The target was a bacterial phenylalanine--tRNA ligase.

Target sequence: MTDTPRGHVHPISSLIREANRIFFDMGFTLAEGPLIESEWYNFDSLNVPKDHPARDMQDTFFIQGEEGFVLRTHTSPVQIRYMEREIKKGNPPPYRVIVPGRAFRNEATDMTHEAEFWQLEGLAIGEGYSLANLKGTLENFYSHIFKGAKVEVRFRPSFFPFVEPGVEVDARLVGESVPEKLRDKWIEMMGAGMVHPSVLENAGVDSAKYQGFAFGMGLDRLAMLKWGIDDVRLMHSGDLRFVNQF

Starting minibinder sequence: MRYIKGKYLNDYILRKIIENMLEYMDDVEEMVKFILKAFKLSPDELEEFLKGFDSEKAREAIEYLRRIR

A model of the two together, with the target as the first chain:
């Protein structure tokens, strides 16, 4: 049914269920997709052509013997597939979709047990969407993930190929549900931005009429933050690097 | 590394990938050929993974594997 982990760390499956409900209440639909992706869906359609510096990263698992296929490095390809399907059906925006799921990286070590990580990415496309809408969506999400915490979100400029402008998202969280170490501090949470016009056009969406926002968070890191998990070796910097590329 | 080395993925992860392919690839014979080549599995090894799934496509894939053995 869903690609929700079974027998994988219970915090991640619980977090996915909670996040799905919160986003559903905000009008988002759950989408899923293939783990083996073409380079078109994983890179080109997301404004990462072959000559782009992000394409030279050695953390990609290329499929042996099958040119042009990879294990997906993020869940964003599902967003492209979703928009293509809706356009083909004759259903123009608005779209609101989240994509929780596995993604894969090839770390410098040979530790295969750490090859997968969990992301939640989201997309909202329509008329008149702005960074203010993104901010409000994320503030609402964090206030529910942290059980009614008082939340303030801020954006810092950043660069990701599939958004323009791109931002890093910081949150300041206050409340009893927030682990003490994190209370009332600016914490880096995720990458986000306004969807690049090229990405919309590659998916068949008229970028002159429609705009929207996208965001991507590491679920492993969010679980660490929510439940106060301090083992940085389990939540190593790789998750932050993947989030920051969105 | 240019392509996936099957031995770098543990059986749990590989099972999840195969399960996902059963959902997203329509052509069973193409799917089987892809998996055998991409992950360097023998027909017997792939059959063992497929027996763990309760789906029509998995049964069709097992039948195909038995024909080409």
């Amino acid at each position: 049914m869903t690609d929700t982990p079974r027998g994988h760390v219970h915090p991640i499956s619980s977090l996915i269920r909670e996040a799905n409900r919160i986003f559903f209440d905000m009008g988002f639909t759950l989408a899923e997709g293939p783990l083996i992706e073409s380079e078109w869906y994983n890179f080109d359609s997301l404004n990462v052509p072959k000559d782009h510096p992000a394409r030279d990263m050695q953390d990609t698992f290329f499929i042996q013997g099958e040119e042009g296929f990879v294990l997906r490095t993020h869940t964003s390809p599902v967003q492209i597939r979703y928009m293509e399907r809706e356009i083909k059906k004759g259903n123009p925006p608005p779209y609101r979709v989240i994509v929780p799921g596995r993604a894969f990286r090839n770390e410098a070590t040979d530790m295969t047990h750490e090859a997968e990580f969990w992301q939640l990415e989201g997309l909202a496309i329509g008329e008149g969407y702005s960074l203010a809408n993104l901010k409000g969506t994320l503030e609402n999400f964090y206030s529910h993930i942290f059980k009614g915490a008082k939340v303030e979100v801020r954006f810092r400029p950043s660069f990701f190929p599939f958004v323009e402008p791109g931002v890093e998202v910081d949150a300041r969280l206050v409340g009893e549900s927030v682990p003490e170490k994190l209370r009332d501090k600016w914490i880096e949470m995720m990458g986000a931005g306004m969807v690049h016009p090229s990405v919309l056009e590659n998916a068949g969406v008229d970028s002159a009429k429609y705009q929207g926002f996208a965001f991507g968070m590491g679920l492993d890191r969010l679980a660490m933050l929510k439940w106060g998990i301090d083992d940085v070796r389990l939540m190593h910097s790789g998750d932050l690097r993947f989030v920051n590329q969105f | 590394m240019r392509y996936i080395k099957g031995k770098y993925l543990n059986d749990y992860i590989l099972r999840k990938i195969i399960e996902n392919m059963l959902e997203y690839m329509d052509d069973v014979e193409e799917m089987v050929k892809f998996i055998l080549k991409a992950f360097k599995l023998s027909p017997d090894e792939l059959e063992e993974f497929l027996k763990g799934f309760d789906s029509e496509k998995a049964r069709e894939a097992i039948e195909y594997l038995r024909r080409i053995r």

All structures and binding effects here are model predictions, and experiments might show something different.

The first variant carried p.Lys5Gln/p.Phe34Ile. The binder's Lys5, in a loop, had no stable partner, while its Phe34, in helix 2, rested against target Ile36, Ile63 and Glu66. Predicted affinity was lower than for the starting design, which remained the incumbent. Ile34 kept only the Glu66 contact, and binder Tyr24 and Lys37 lost hydrogen bonds to the target backbone. These losses may explain the drop in this background, though neither mutation was tested alone.

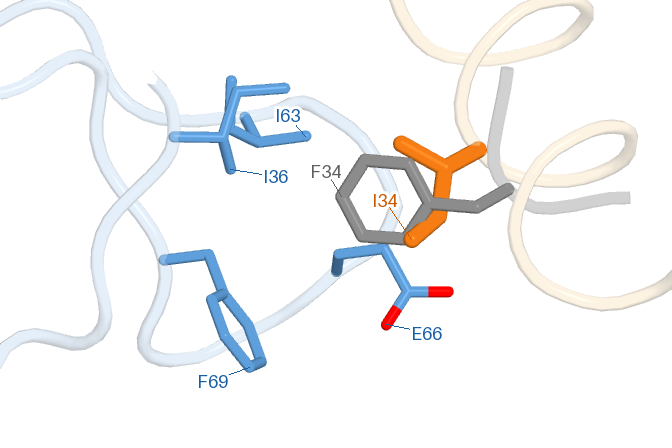
The site of p.Phe34Ile, with the old side chain in gray, the new one in orange, and target Ile36, Ile63, Glu66 and Phe69 in blue. Dashes in these pictures mark polar contacts in a single prediction; some don't hold up in repeat predictions, and the text doesn't count them.

In p.Asn10Pro/p.Phe34Ile/p.Lys37Arg, the same change at position 34 had different company. Binder loop residue Asn10 had grazed target Thr112 and His113, and Lys37, in helix 2, had hydrogen-bonded to the backbone of target Gly65. With these mutations, the target was expected to be held far more weakly, and the incumbent stayed. No reliable bound arrangement emerged, so contacts could not reveal the cause.

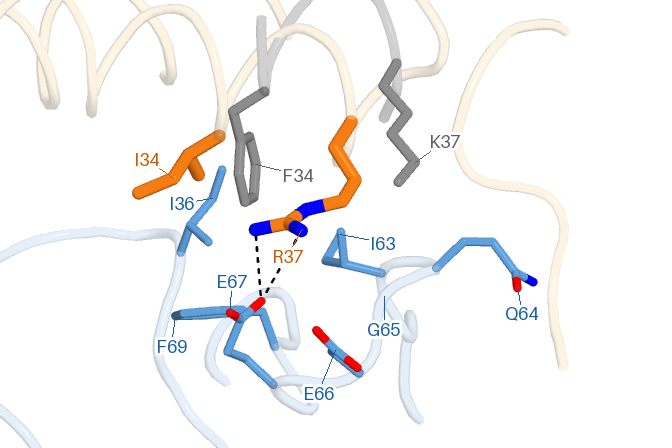
Mutations p.Phe34Ile/p.Lys37Arg beside target Ile36, Ile63, Gly65, Glu66 and Phe69.

Variant p.Ile4Met/p.Lys16Tyr altered strand 1, where Ile4 lay against target Phe61, and helix 1, where Lys16 sat beside the likewise positive target Arg102. Modelled binding was reduced, and both mutations were dropped. Met4 still met Phe61, and Tyr16 leaned on target Leu35 and Arg102. Removing a charge repulsion should ordinarily help, so the contacts left this result unexplained.

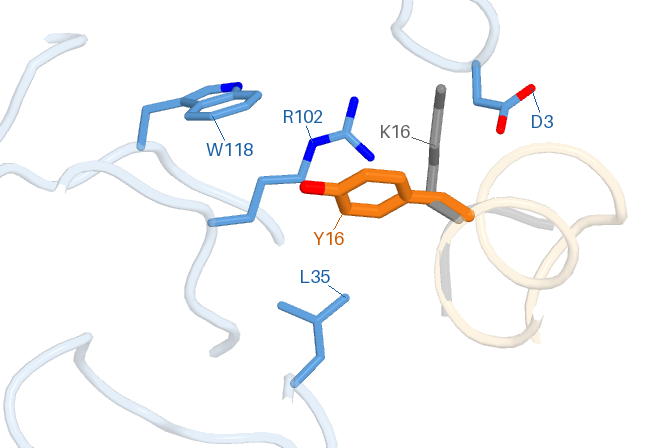
Mutation p.Lys16Tyr with target Asp3, Leu35, Arg102 and Trp118.

Next, p.Lys5Gln/p.Lys16Asp/p.Lys37Arg replaced three binder lysines: the unengaged one in the loop, the one beside target Arg102 and the one bonded to target Gly65. This yielded a binder predicted to grip the target more firmly, and it became the incumbent. Asp16 formed salt bridges with target Arg6 and Arg102, Arg37 formed one with target Glu66, and Gln5 reached target Phe62. Turning repulsion into attraction plausibly outweighed the lost hydrogen bond from binder Tyr12 to Arg102, although the gain belonged to the three mutations jointly.

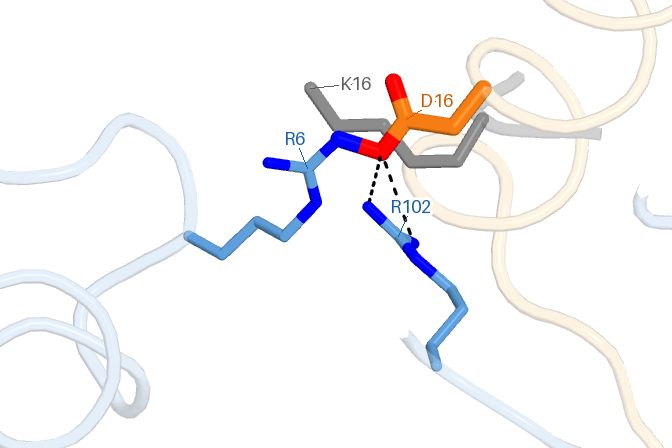
Mutation p.Lys16Asp with target Arg6 and Arg102.

Variant p.Ile13Val/p.Tyr24Leu/p.Ala38Arg involved two binder helices. In helix 1, Ile13 contacted target Phe104 and Glu116, and Tyr24 lay over target Gly33 and Pro34, hydrogen-bonding to the glycine's backbone. In helix 2, Ala38 just brushed target Ile63 and Gln64. Computed affinity was far lower than the incumbent's, and the variant was discarded. It could not be placed on the target with confidence, perhaps because two packing side chains shrank while a bulky charge arrived.

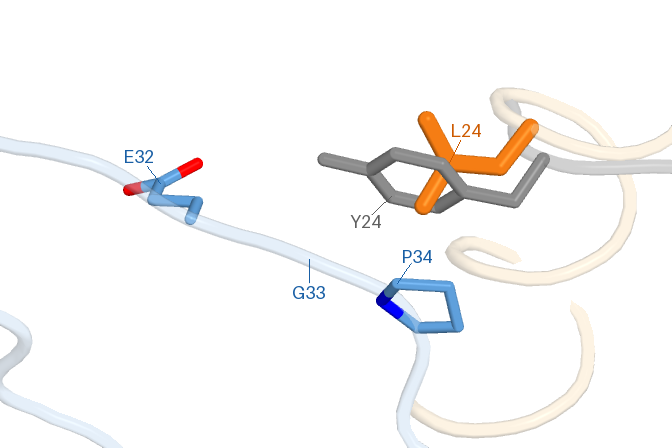
Mutation p.Tyr24Leu, superimposed on the incumbent's pose, with target Glu32, Gly33 and Pro34.

The single mutation p.Phe34Leu removed the helix 2 ring that lay among target Ile36, Ile63, Glu66 and Phe69. With leucine there, the target was predicted to be held more tightly, and the mutation was carried forward. Leu34 retained only the Phe69 contact, but binder Ile4 reached target Leu71. Binder Arg37 also moved its salt bridge from target Glu66 to Glu67 and bonded to the backbone of target Gln64. The smaller hydrophobic side chain may have let its neighbors settle more favorably.

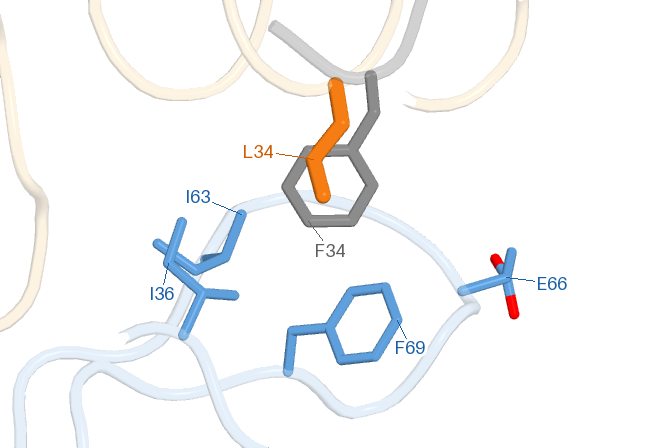
Mutation p.Phe34Leu among target Ile36, Ile63, Glu66 and Phe69.

In helix 1, p.Ile13Gln/p.Ile17Phe changed two isoleucines that shared target Phe104, with Ile13 also touching target Glu116 and Ile17 touching target Leu35 and Ile36. Predicted binding was greatly reduced, so the incumbent stood. No trustworthy complex was obtained. Adding polarity at one position and bulk a turn away probably disturbed a closely fitted hydrophobic patch.

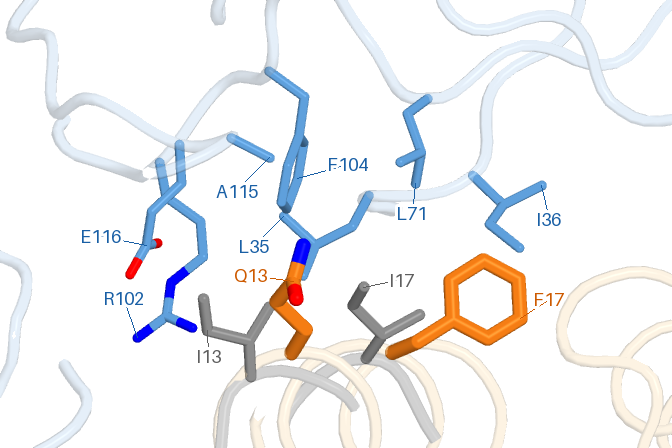
Mutations p.Ile13Gln/p.Ile17Phe, overlaid on the incumbent's pose, with target Leu35, Ile36, Phe104 and Glu116.

Variant p.Arg2Leu/p.Tyr12Leu replaced Arg2 in strand 1, whose backbone hydrogen-bonded to that of target Phe62, and Tyr12 in helix 1, which skimmed target Pro5. The resulting binder was expected to grip far less firmly and was set aside. Its position on the target was uncertain. Neither a backbone bond nor a glancing contact readily explained such sensitivity to side chains, so an effect on the binder's own fold was possible.

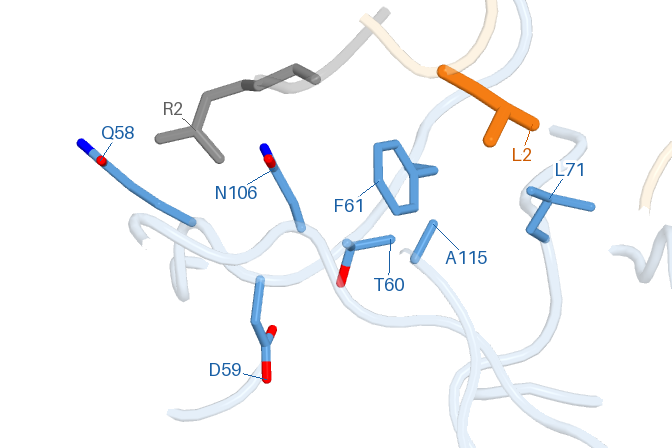
Mutation p.Arg2Leu, placed in the incumbent's pose, near target Gln58, Asp59, Thr60 and Phe61.

With p.Leu9Lys/p.Ile13Leu, the changes fell on Leu9 in strand 2, lightly touching target Ala115, and on Ile13, seated against target Phe104 and Glu116. Modelled affinity was far lower, leaving the incumbent in place. Lys9 found no lasting partner, and Leu13 kept only Phe104. The binder shifted, and its Ile4 left target Phe61. Either the new charge or the altered branching could have unsettled the fit.

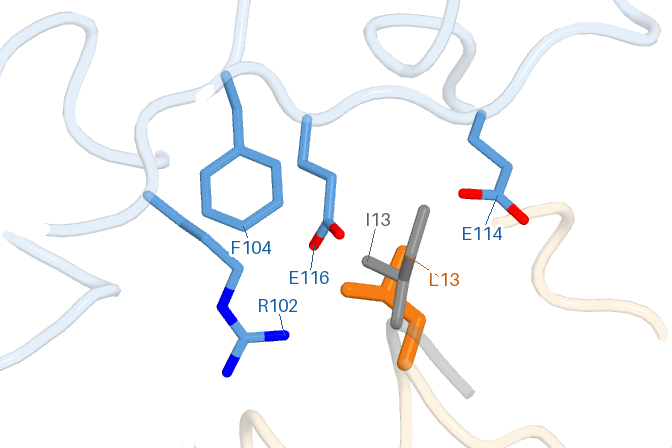
Mutation p.Ile13Leu with target Arg102, Phe104, Glu114 and Glu116.

Variant p.Asn10Pro/p.Met21Ser changed a loop asparagine that now grazed target Glu114 and a helix 1 methionine that rested on target Ile36. With this pair, the target was computed to be held more tightly, making a new incumbent. Pro10 had no persistent contact and Ser21 scarcely reached Ile36, which binder Leu34 now touched. Proline may have stiffened the loop, or serine may have relieved crowding. The gain came despite lost hydrogen bonds from binder Tyr24 and Lys40, and despite binder Glu30 approaching the similarly negative target Glu67.

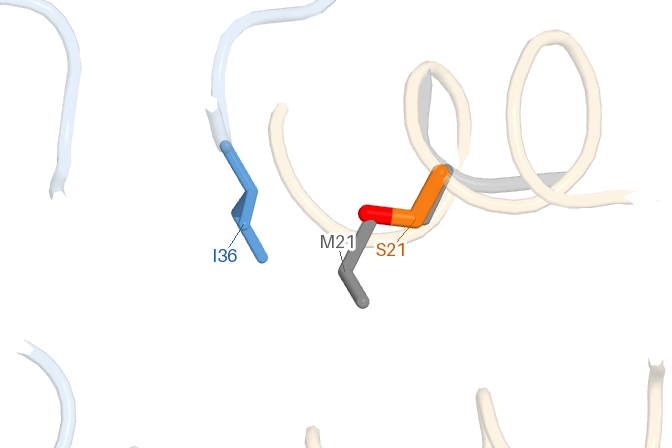
Mutation p.Met21Ser beside target Ile36.

Then came p.Ile4Leu/p.Ile17Met/p.Asn20Ser. Binder Ile4 had contacted target Phe61, and binder Ile17 had met target Leu35, Ile36 and Phe104. Asn20, in helix 1, had hydrogen-bonded to the target backbone at Gly33 and Leu35. Binding was predicted to be sharply reduced, and the variant was not kept. Leu4 and Met17 both added target Leu71, but Ser20 lost the Gly33 bond and the packing against target Pro34. Extra hydrophobic contact perhaps could not replace the reach of asparagine's amide, although the mutations were not separated.

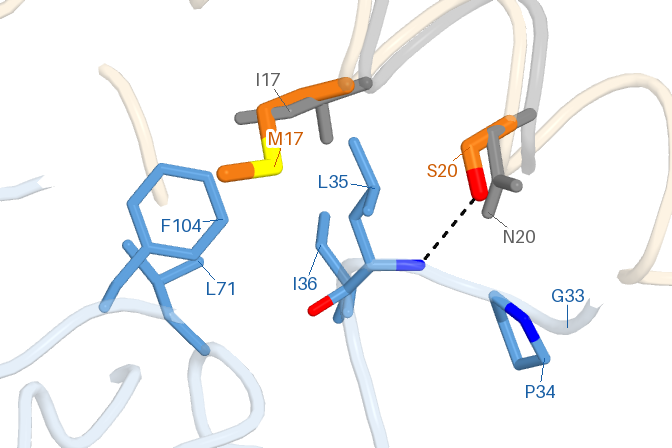
Mutations p.Ile17Met/p.Asn20Ser with target Gly33, Pro34, Leu35, Ile36, Leu71 and Phe104.

Variant p.Ile13Val/p.Asp16Leu/p.Leu34Gln involved Ile13's contacts with target Phe104 and Glu116, Asp16's salt bridge to target Arg102, and Leu34's seat on target Ile36, Ile63 and Phe69. It gave a binder with a weaker modelled grip, so the incumbent remained. Val13 lost Glu116, Leu16 touched target Leu35 and Arg102 without pairing charges, and Gln34 lost Ile63. Giving up a salt bridge and putting an amide on a hydrophobic surface were both plausible costs.

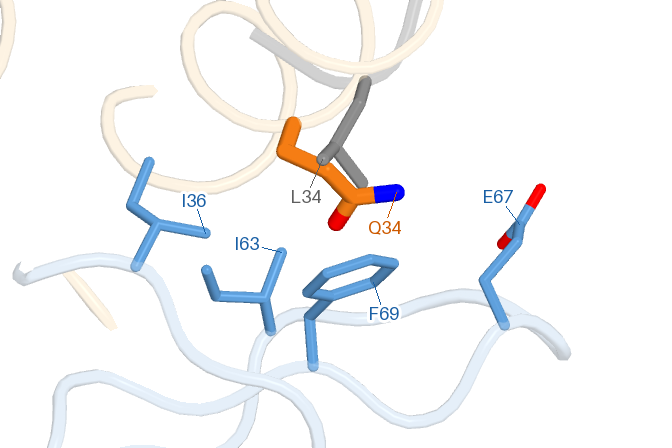
Mutation p.Leu34Gln with target Ile36, Ile63, Glu67 and Phe69.

In p.Pro10Val/p.Asp16Gly, the binder's unengaged loop proline was exchanged along with the aspartate that paired with target Arg102. Predicted affinity fell below that of the incumbent, which was retained. Val10 made no regular contact, and Gly16 hardly reached the target. The binder moved, drawing its Gln5 and Lys7 away from target Phe61. The missing salt bridge and glycine's tendency to loosen helices may both have contributed.

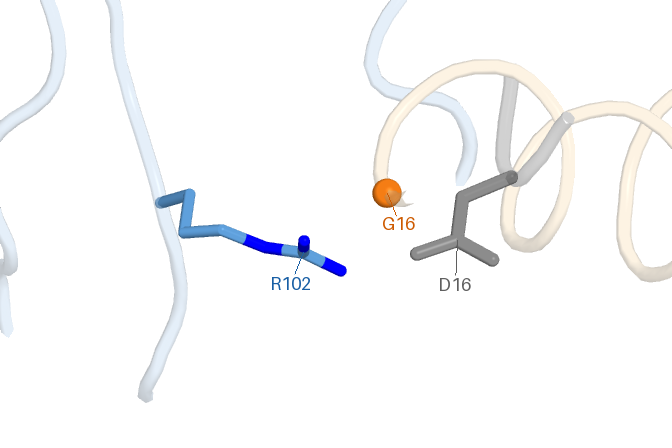
Mutation p.Asp16Gly opposite target Arg102.

Variant p.Asp11Phe/p.Ile13His put two rings into helix 1, where Asp11 had no consistent partner and Ile13 lay against target Phe104 and Glu116. The target was expected to be held more weakly, and the pair was not adopted. Phe11 stayed unengaged, while His13 kept both contacts and added a hydrogen bond to Glu116. However, the binder shifted, and its Gln5 and Lys7 again left target Phe61, suggesting that a local gain can cost contacts elsewhere.

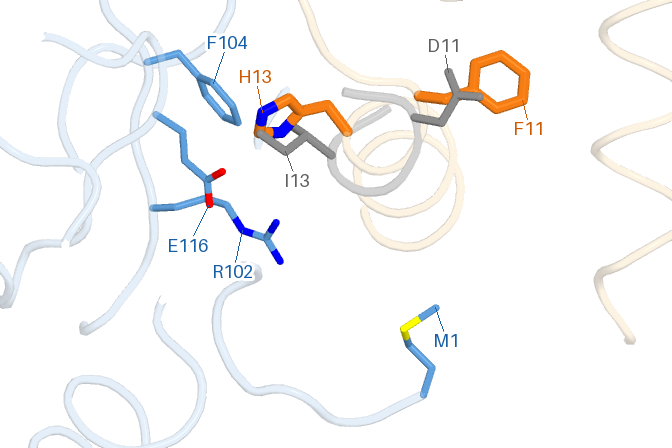
Mutations p.Asp11Phe/p.Ile13His with target Met1, Arg102, Phe104 and Glu116.

Two charges were reversed in p.Glu23Lys/p.Glu30Lys. Glu23, in helix 1, had no stable contact at this stage, and Glu30, in helix 2, sat near target Glu67. Computed binding improved, and this variant became the incumbent. Lys23 formed a salt bridge with target Glu32, Lys30 lay against target Glu67 and Phe69, and binder Met25 reached target Ile36. Together, the lysines probably suited these acidic parts of the target better than the glutamates had.

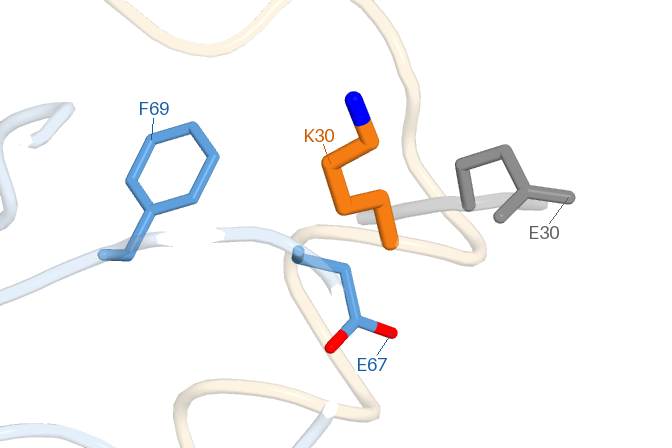
Mutation p.Glu30Lys with target Glu67 and Phe69.

Variant p.Glu19Lys/p.Leu34Ile reversed another unengaged charge in helix 1 and reshaped the side chain touching target Ile63, Glu67 and Phe69. This binder was predicted to grip about as firmly as the incumbent and did not replace it. Lys19 found no partner, and Ile34 traded Glu67 for target Ile36. Unpaired positive charge seemed to offer little, and isoleucine appeared tolerable at position 34 in this background.

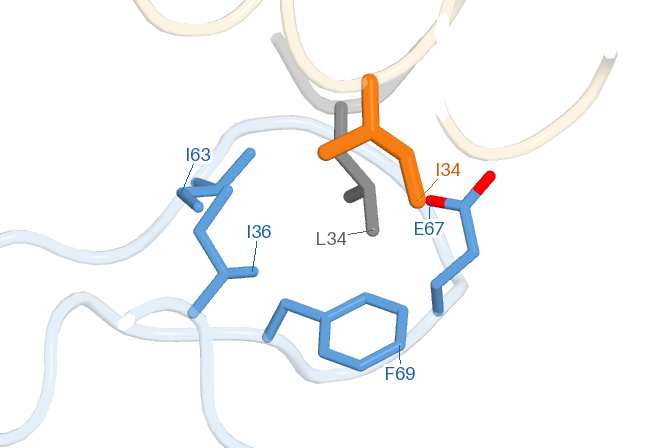
Mutation p.Leu34Ile among target Ile36, Ile63, Glu67 and Phe69.

On its own, p.Ser21Asn enlarged the helix 1 serine that only brushed target Ile36. Modelled affinity was lower, so serine stayed. Asn21 made fuller contact with Ile36, but binder Met25 lost that same partner, while binder Ile17 and Lys30 parted from target Leu35 and Glu67, respectively. A larger polar group against a hydrophobic residue likely displaced more useful contacts.

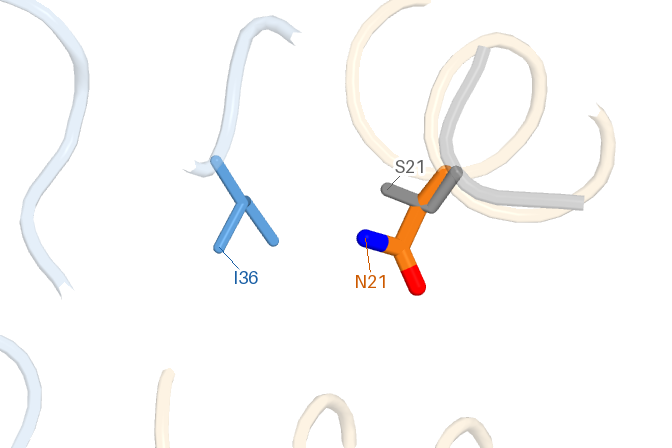
Mutation p.Ser21Asn beside target Ile36.

Variant p.Asp26Glu/p.Leu34Ile lengthened a binder loop residue with no lasting contact and again replaced the leucine on target Ile63, Glu67 and Phe69. The target was predicted to be held about equally tightly, and the incumbent was kept. Glu26 remained unengaged, and Ile34 preserved the leucine's partners. Despite some rearranged packing elsewhere, these conservative changes apparently left the interface chemistry much as it was.

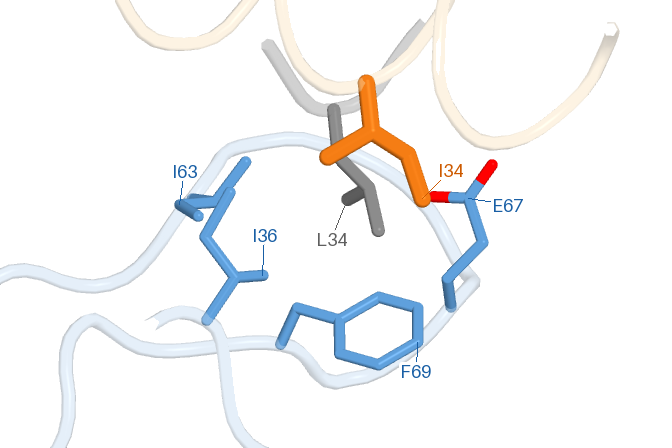
Mutation p.Leu34Ile with target Ile36, Ile63, Glu67 and Phe69 around it.

The best design overall carried p.Lys5Gln/p.Asn10Pro/p.Lys16Asp/p.Met21Ser/p.Glu23Lys/p.Glu30Lys/p.Phe34Leu/p.Lys37Arg. Its predicted binding was far better than the starting design's, and its interface was modelled with confidence.

Final sequence: MRYIQGKYLPDYILRDIIENSLKYMDDVEKMVKLILRAFKLSPDELEEFLKGFDSEKAREAIEYLRRIR

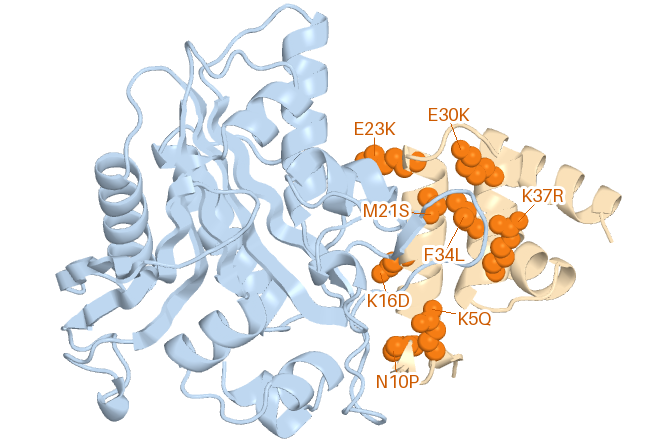
The whole final complex, with the target in pale blue, the binder in pale orange and the side chains that differ from the start as orange spheres.

The predictions favored a binder with a closely fitted aliphatic center. Its Ile13 and Ile17 covered target Phe104, with Ile17 extending to target Leu35 and Ile36, while its Ile4 met target Phe61 and Leu71. Every variant that replaced one of these isoleucines fared worse, though always alongside other mutations. Binder position 34, facing target Ile63 and Phe69, did better with leucine than phenylalanine, and isoleucine was comparable to leucine in the later background. At binder position 21, the small serine was preferred to asparagine.

Around that center, the predictions favored complementary charges: binder Asp16 opposite target Arg102, binder Lys23 opposite target Glu32, and binder Lys30 and Arg37 near target Glu67. The binder's Asn20 supplied an amide to the target backbone at Gly33 and Leu35, with its Tyr24 ring lying alongside, and its Gln5, Lys7 and Arg37 made further bonds to the target backbone. On this computed evidence, a designer would avoid placing like charges face to face, removing the acid at binder position 16, shortening binder Asn20, or putting polar side chains at binder positions 13 and 34.